The target is an ER-bound oxygenase mpaB/mpaB'/Rubber oxygenase catalytic domain-containing protein from Erythrobacteraceae, possibly just one domain of it. Its binding site is a largely helical surface bordered by loops, with a mix of aromatic, aliphatic and polar side chains.

Target sequence: MRKAADRATDALVDTIAIEMCPAASVADRAVVCHYVRETVEVMPDYLRVGFRWLAVLFDWWSVPLRGTRFHRLDHPGRQAQVAAWRESRVGFRRSMIAFYTTFTAFGLYSQVQDDGDVETDKVAA

The starting design is a 67-residue minibinder with three helices: DEEEEEAYKLLMKLLEKKFKKFVEKIKNPKNREAAKKHYKRIKEILEKEKSDSPLIYFILEYLKIQQ

The two are predicted to dock like this:
């Protein structure tokens, strides 16, 4: 379960990070994914287990609708499912997305500083 | 409720501080405005969900870890 939860979490966090900062590199988003996984890792057992289960549930949710797990979807497919859960009438789906959005934001704003679009040679060109 | 509201305010202060440092580093004006727009959306999501979800329990534990 831990490896499946980490894969699901990374896919979800990557999707949200692209939404927040499209210019962020693959390496930057990997740093953010690690930050979010570590944040979950240090939580009390009931929260850690709970969010890991929710991540796995989210990963499998796309199977009946799209024929494959979330982490195997292309980016448009991932965005569609994130948006659907963010706007769901079911509270736990909204809360799950709100949690990962929050901590993806913390990871992005505090961990990704020098390799993003803010300092690249693209501004100089 | 008072404890929950105070925790939410503290989390938002921390997030705002980090965002301000992040946005100062964005030199491309178009990317800077996109970042501000997404940040505004994140604040709206958190405000909407703070009272109707178990998110507050995670916020409380997160703040303990930051100390």
């Amino acid at each position: 379960m831990r490896k499946a939860a980490d894969r699901a979490t990374d896919a979800l966090v990557d999707t949200i990070a692209i939404e927040m900062c499209p210019a962020a590199s693959v390496a930057d988003r990997a740093v953010v994914c690690h930050y979010v996984r570590e944040t979950v890792e240090v939580m009390p057992d009931y929260l850690r287990v709970g969010f890991r289960w929710l991540a796995v549930l989210f990963d499998w949710w796309s199977v009946p609708l799209r024929g494959t797990r979330f982490h195997r979807l292309d980016h448009p497919g991932r965005q569609a499912q994130v948006a659907a859960w963010r706007e769901s009438r079911v509270g736990f789906r909204r809360s799950m997305i709100a949690f990962y959005t929050t901590f993806t934001a913390f990871g992005l704003y505090s961990q990704v500083q020098d390799d993003g679009d803010v300092e690249t040679d693209k501004v100089a060109a | 409720d008072e404890e929950e509201e105070e925790a939410y305010k503290l989390l938002m202060k921390l997030l705002e501080k980090k965002f301000k440092k992040f946005v100062e580093k964005i030199k491309n004006p178009k990317n800077r405005e996109a970042a501000k727009k997404h940040y505004k959306r994140i604040k709206e999501i958190l405000e909407k969900e703070k009272s109707d979800s178990p998110l507050i329990y995670f916020i409380l534990e997160y703040l303990k870890i930051q100390q």

All structures and outcomes here come from calculation, and none has been measured. Every change is made in the binder, and each candidate is built on and compared with the baseline, the best design so far.

## Candidate 1

What does I26R + A34Q + R41L do, in the first loop and helix 2?

Prediction: The calculation strongly favors it, and it becomes the baseline. Binder I26 rested against target V118, whereas the longer, polar R26 hydrogen-bonds to the backbone of target Q113 and lies against D114. Binder Q34 gains contact with target P22, and L41 gives up a faint one with target E19. Arginine plausibly suits this acidic target loop, but no single change can be credited.

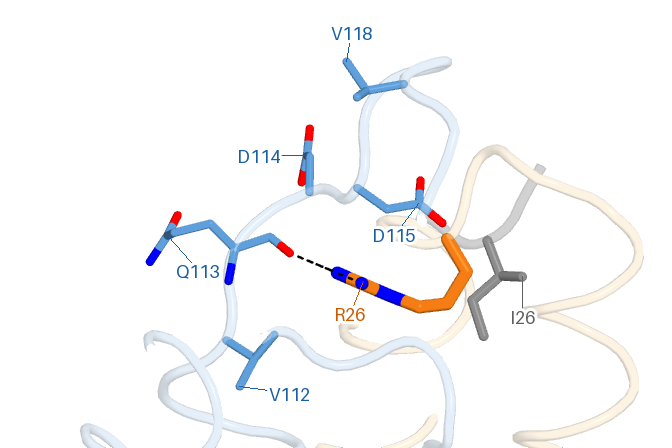
I26R beside target Q113, D114 and V118, with the old side chain gray, the new one orange and the target's residues blue. Only one of the repeated predictions is pictured each time, with dashes for its possible hydrogen bonds; the text follows the consensus of the predictions, so the two can differ.

## Candidate 2

How does L11E + Y62W fare, in helices 1 and 3?

Prediction: It is strongly disfavored, and no reliable binding pose emerges. Binder L11 lay against target F106, while Y62 hydrogen-bonded to target Y35 and touched T39, F103 and F106. Either the new charge or the bulkier ring could be responsible.

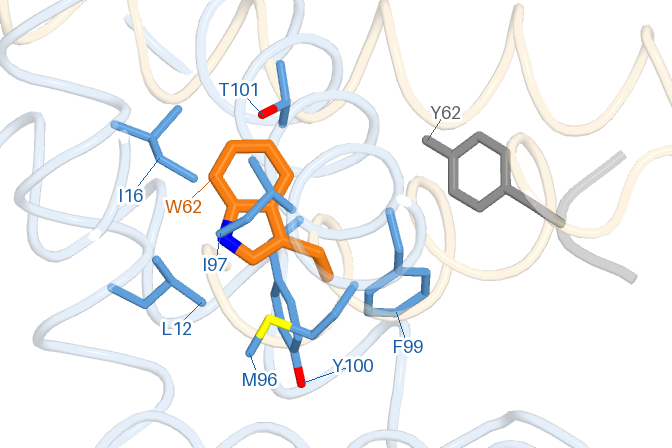
Y62W, laid onto the baseline's pose, with target M96, F99 and Y100.

## Candidate 3

What comes of adding a hydroxyl in helix 1 with F22Y?

Prediction: The calculation goes heavily against it. Binder F22 nestled among target C21, L108, Y109 and V112, and the tyrosine version cannot be placed with confidence. This mostly nonpolar niche probably lacks room or a partner for the hydroxyl.

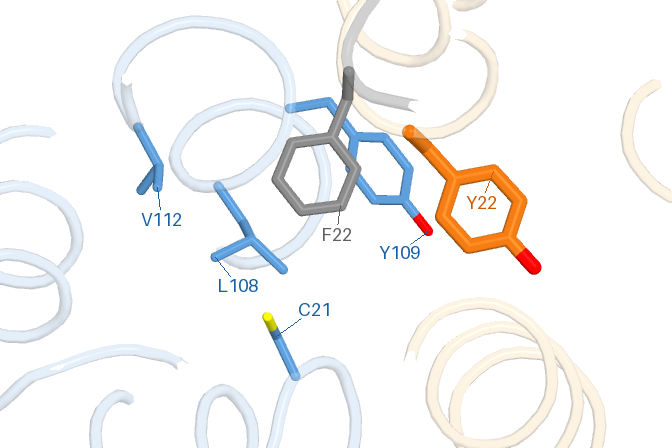
F22Y, laid onto the baseline's pose, with target C21, L108, Y109 and V112.

## Candidate 4

What is the effect of N31H in helix 2?

Prediction: The calculation is indifferent, so the baseline stays. Binder H31 keeps the asparagine's hydrogen bond to target D115 and adds contact with A23, while binder E61 loses target M43. Histidine seems able to fill the same polar role.

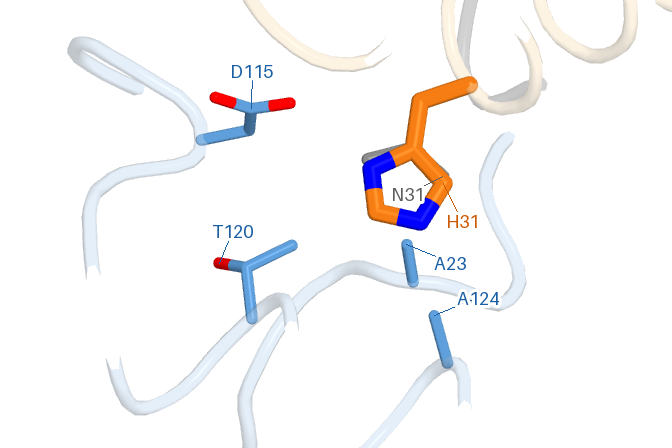
N31H beside target A23 and D115.

## Candidate 5

How does K48R, late in helix 2, compare?

Prediction: This change is favored and carried forward. Binder K48 had no lasting contact. R48 forms a salt bridge with target E87 and a hydrogen bond to the backbone of R86, which may outweigh the like charge of nearby target R94. The pose also moves: binder F19 and F22 replace L11 and L14 on target F106, so the benefit may not be purely local.

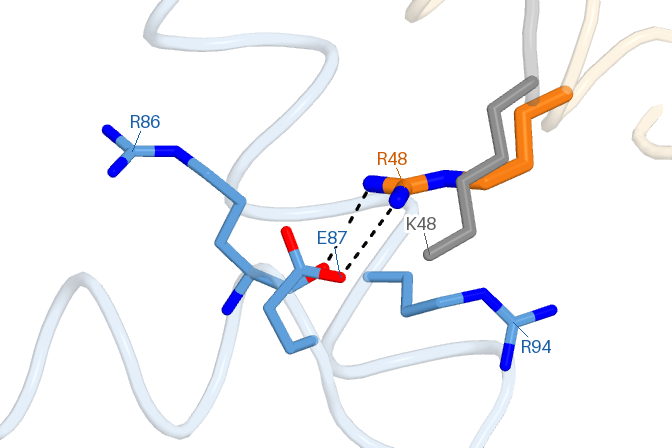
K48R with target R86, E87 and R94.

## Candidate 6

What happens with L14Y + K18L + F58L, in helices 1 and 3?

Prediction: The combination is disfavored. Binder Y14 reaches target F106, and L18 extends from F106 to Y109 and S110, but the pose shifts and binder F19 and F22 leave F106. Binder F58 touched target T39, M43, P44, F99 and F103, whereas L58 meets only F51. The cost cannot be traced to one change.

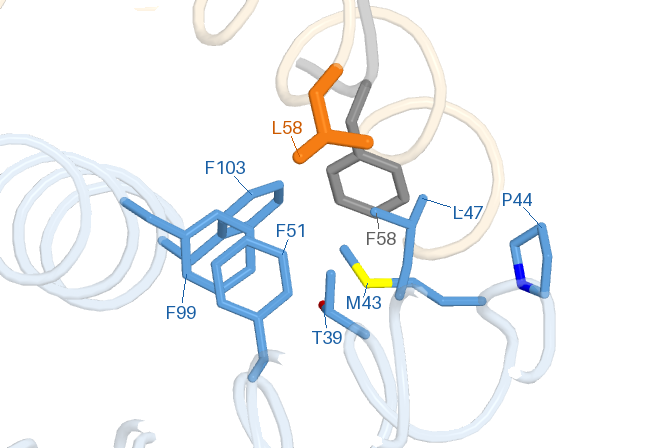
F58L with target M43, F51, F99 and F103.

## Candidate 7

And D52N + F58L, in the second loop and helix 3?

Prediction: The calculation favors this pair, giving a new baseline. Binder N52 keeps the hydrogen bond to target S95 without aspartate's charge, and L58 sits against target M43, F51 and F99. The backbone of binder Q34 and A35 gains hydrogen bonds to target Y109, though binder Y62 loses its bond to target Y35. Leucine appears acceptable in this nonpolar patch, but neither change is tested alone.

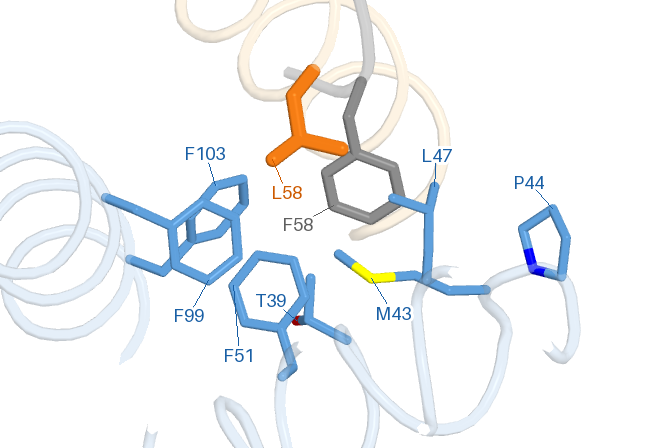
F58L among target M43, F51 and F99.

## Candidate 8

Where does L15N + Y62Q lead, in helices 1 and 3?

Prediction: It is heavily disfavored. Binder N15 still touches target F106, now with a polar amide, and Q62 retains target T39, M43 and F103 but loses V42. Binder F19 and F22 also come off target F106. This pair alone cannot show which change matters.

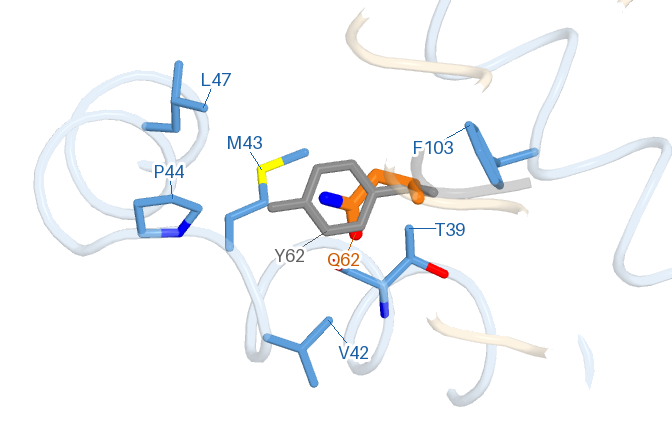
Y62Q with target T39, V42, M43 and F103.

## Candidate 9

What does L15N do by itself?

Prediction: Again the calculation strongly disfavors the candidate, with no dependable pose. Binder L15 lay against the ring of target F106. An amide is probably a poor substitute on that nonpolar surface and may also weaken helix 1. This change could account for the previous result.

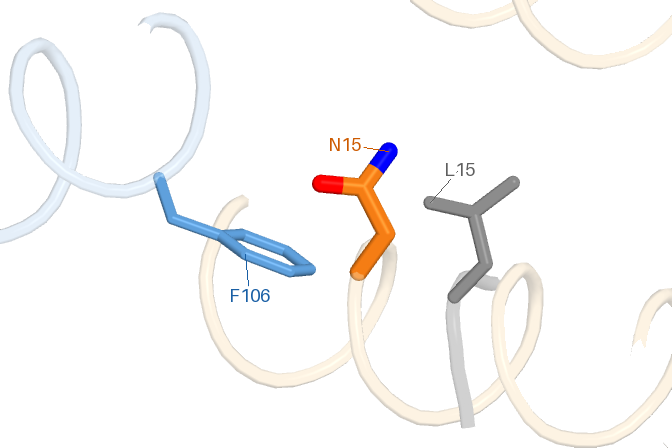
L15N beside target F106.

## Candidate 10

How does the helix 2 change N31I turn out?

Prediction: Isoleucine is strongly disfavored. Binder N31 hydrogen-bonds to target D114 in this baseline, while I31 only touches target A23 in a shifted pose. Since histidine kept a bond to the acidic loop and was tolerated, this position likely needs a hydrogen-bonding side chain.

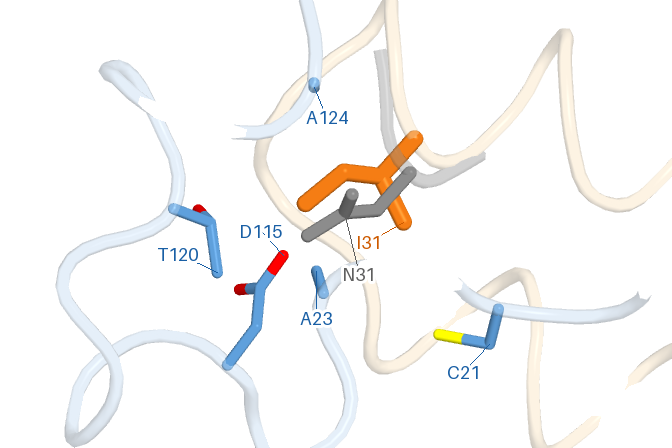
N31I, with the old binder laid onto the new pose, near target C21, A23 and D115.

## Candidate 11

What follows from K18L + F22Y + I45T, in helices 1 and 2?

Prediction: The calculation disfavors it by a wide margin. Binder L18 stays on target F106, but Y22 gives up F106 and S110, keeping Y109 and adding V112. Binder T45 trades target T101 for a hydrogen bond to R86, and binder R26 leaves target Y109 as the pose moves. F22Y is a suspect given its earlier result, though the others may contribute.

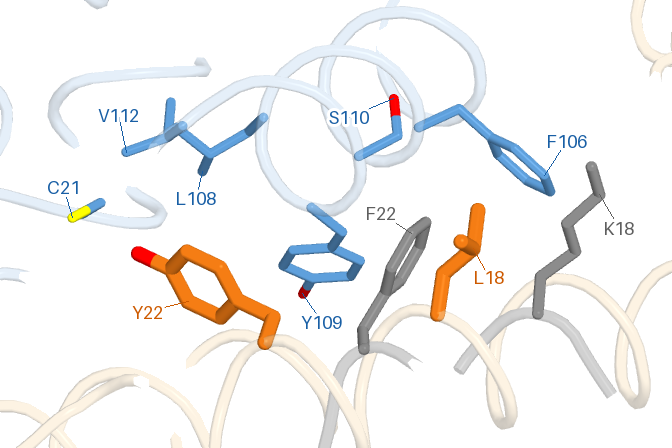
F22Y and K18L with target F106, Y109, S110 and V112.

## Candidate 12

What about V23I in helix 1?

Prediction: It is neither favored nor disfavored, and is not kept. Neither side chain makes sustained contact with the target, which may explain the tolerance. Binder R26 loses its hydrogen bond to the backbone of target Y109 without evident cost.

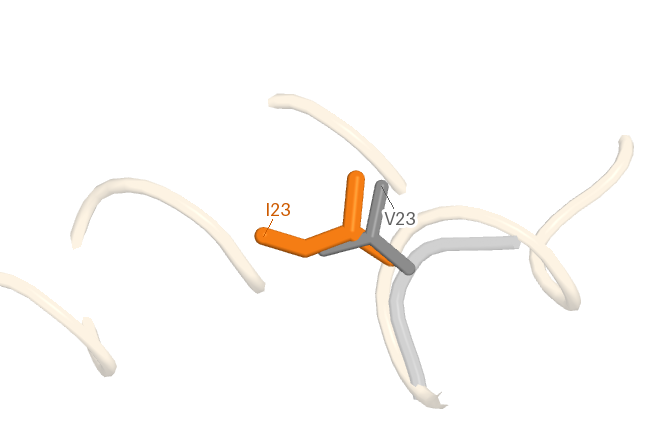
V23I, with no target residue close enough to be drawn.

## Candidate 13

How is R26Y + H38K + L46F judged, in the first loop and helix 2?

Prediction: This set is strongly disfavored. Binder R26 hydrogen-bonded to the backbone of target Y109, while Y26 lies against target D117 and D121. Binder H38 bonded to target Y109 and the M20 backbone, but K38 only grazes M20. Binder F46 gains fuller contact with target T102, and the pose shifts. The lost hydrogen bonds are a plausible cause, though no change is isolated.

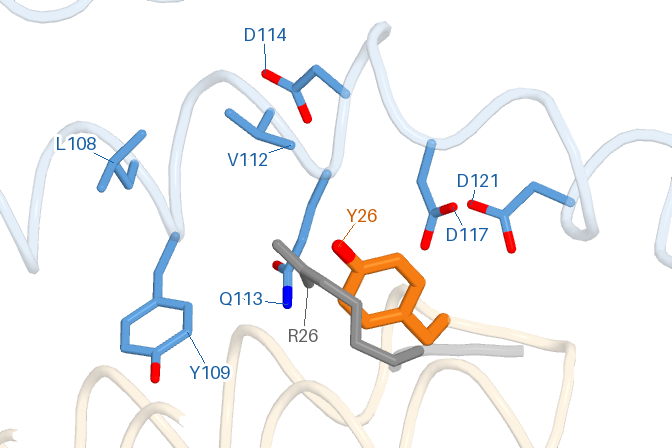
R26Y with target Y109, D114, D117 and D121.

## Candidate 14

What does Y62Q do on its own?

Prediction: The calculation comes out about even, leaving the baseline in place. Binder Q62 loses target V42, keeps T39, M43 and F103, and hydrogen-bonds to the T39 backbone. The ring seems dispensable, pointing to L15N as the liability in candidate 8. Binder F19 and F22 leave target F106 here too, as L11 and L14 return, so that loss need not be costly.

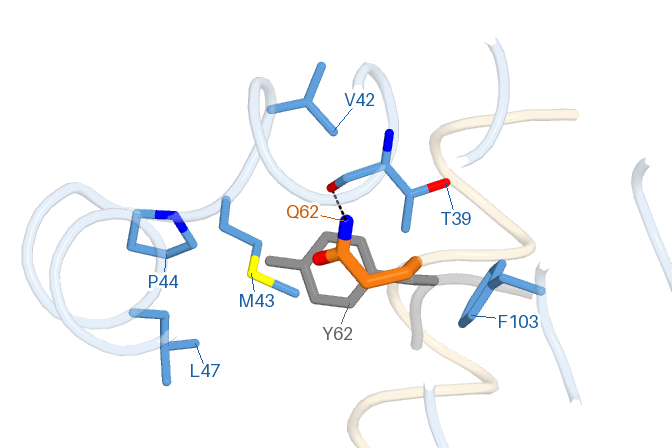
Y62Q beside target T39, V42, M43 and F103.

## Candidate 15

What results from shortening a helix 2 side chain with I42V?

Prediction: The calculation shows no real preference, and the change is not adopted. Binder V42 keeps target T102 but no longer reaches T101 or A105. A smaller nonpolar group apparently suffices.

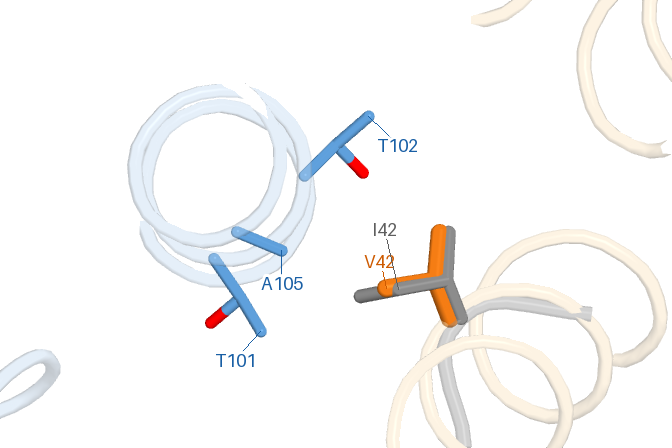
I42V with target T101, T102 and A105.

## Candidate 16

How does K27H + L55S + I59L perform, in the first loop and helix 3?

Prediction: It is sharply disfavored by the calculation. In a shifted pose, binder H27 hydrogen-bonds to target D114 through its side chain, and L59 adds target F51 to F99 and F103. Binder S55 keeps target F99 but loses S95. Small, polar serine may cover F99 poorly, but the contacts do not settle the cause.

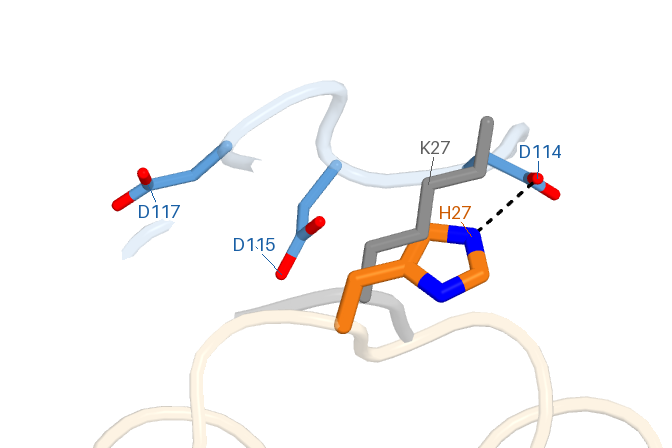
K27H, with the old binder laid onto the new pose, beside target D114, D115 and D117.

## The resulting design

The best design is candidate 7, carrying I26R + A34Q + R41L + K48R + D52N + F58L. The calculation strongly favors it over the start and models its interface with confidence.

Final sequence: DEEEEEAYKLLMKLLEKKFKKFVEKRKNPKNREQAKKHYKLIKEILEREKSNSPLIYLILEYLKIQQ

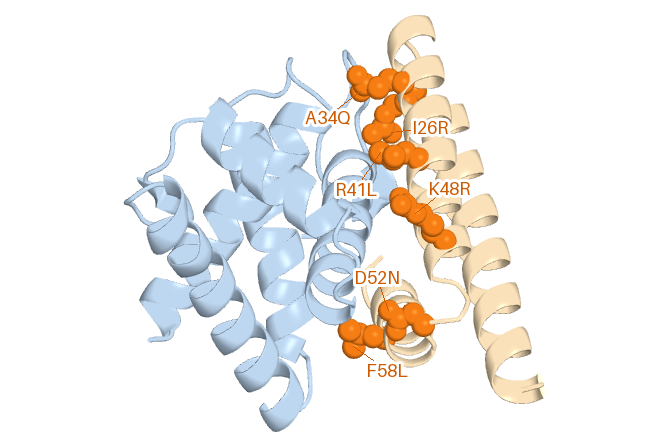
The whole final complex, with the target pale blue, the binder pale orange and side chains that differ from the start as orange spheres.

## What this target wants

The predictions favor nonpolar cover for the target's aromatic residues. Binder L15, F19 and F22 gather around target F106, with F19 and F22 also on Y109, while binder L55, L58 and I59 cover target F99 and its neighbors. Between them, binder I42 and I45 meet the target helix from A98 to A105.

At the edges, the predictions favor hydrogen-bonding side chains: asparagine or histidine at binder position 31 for the acidic loop, and arginine at 48, although its salt bridge to target E87 is not retained in the final model. Binder R26, Q34 and H38 bond to target Y109, and N52 to target S95, but their individual worth is untested.

V23I, I42V and Y62Q are each tolerated. The clearest changes to avoid are L15N, F22Y and N31I, each strongly disfavored alone. L11E, Y62W, H38K and L55S appear only in disfavored combinations, so the case against them is less certain.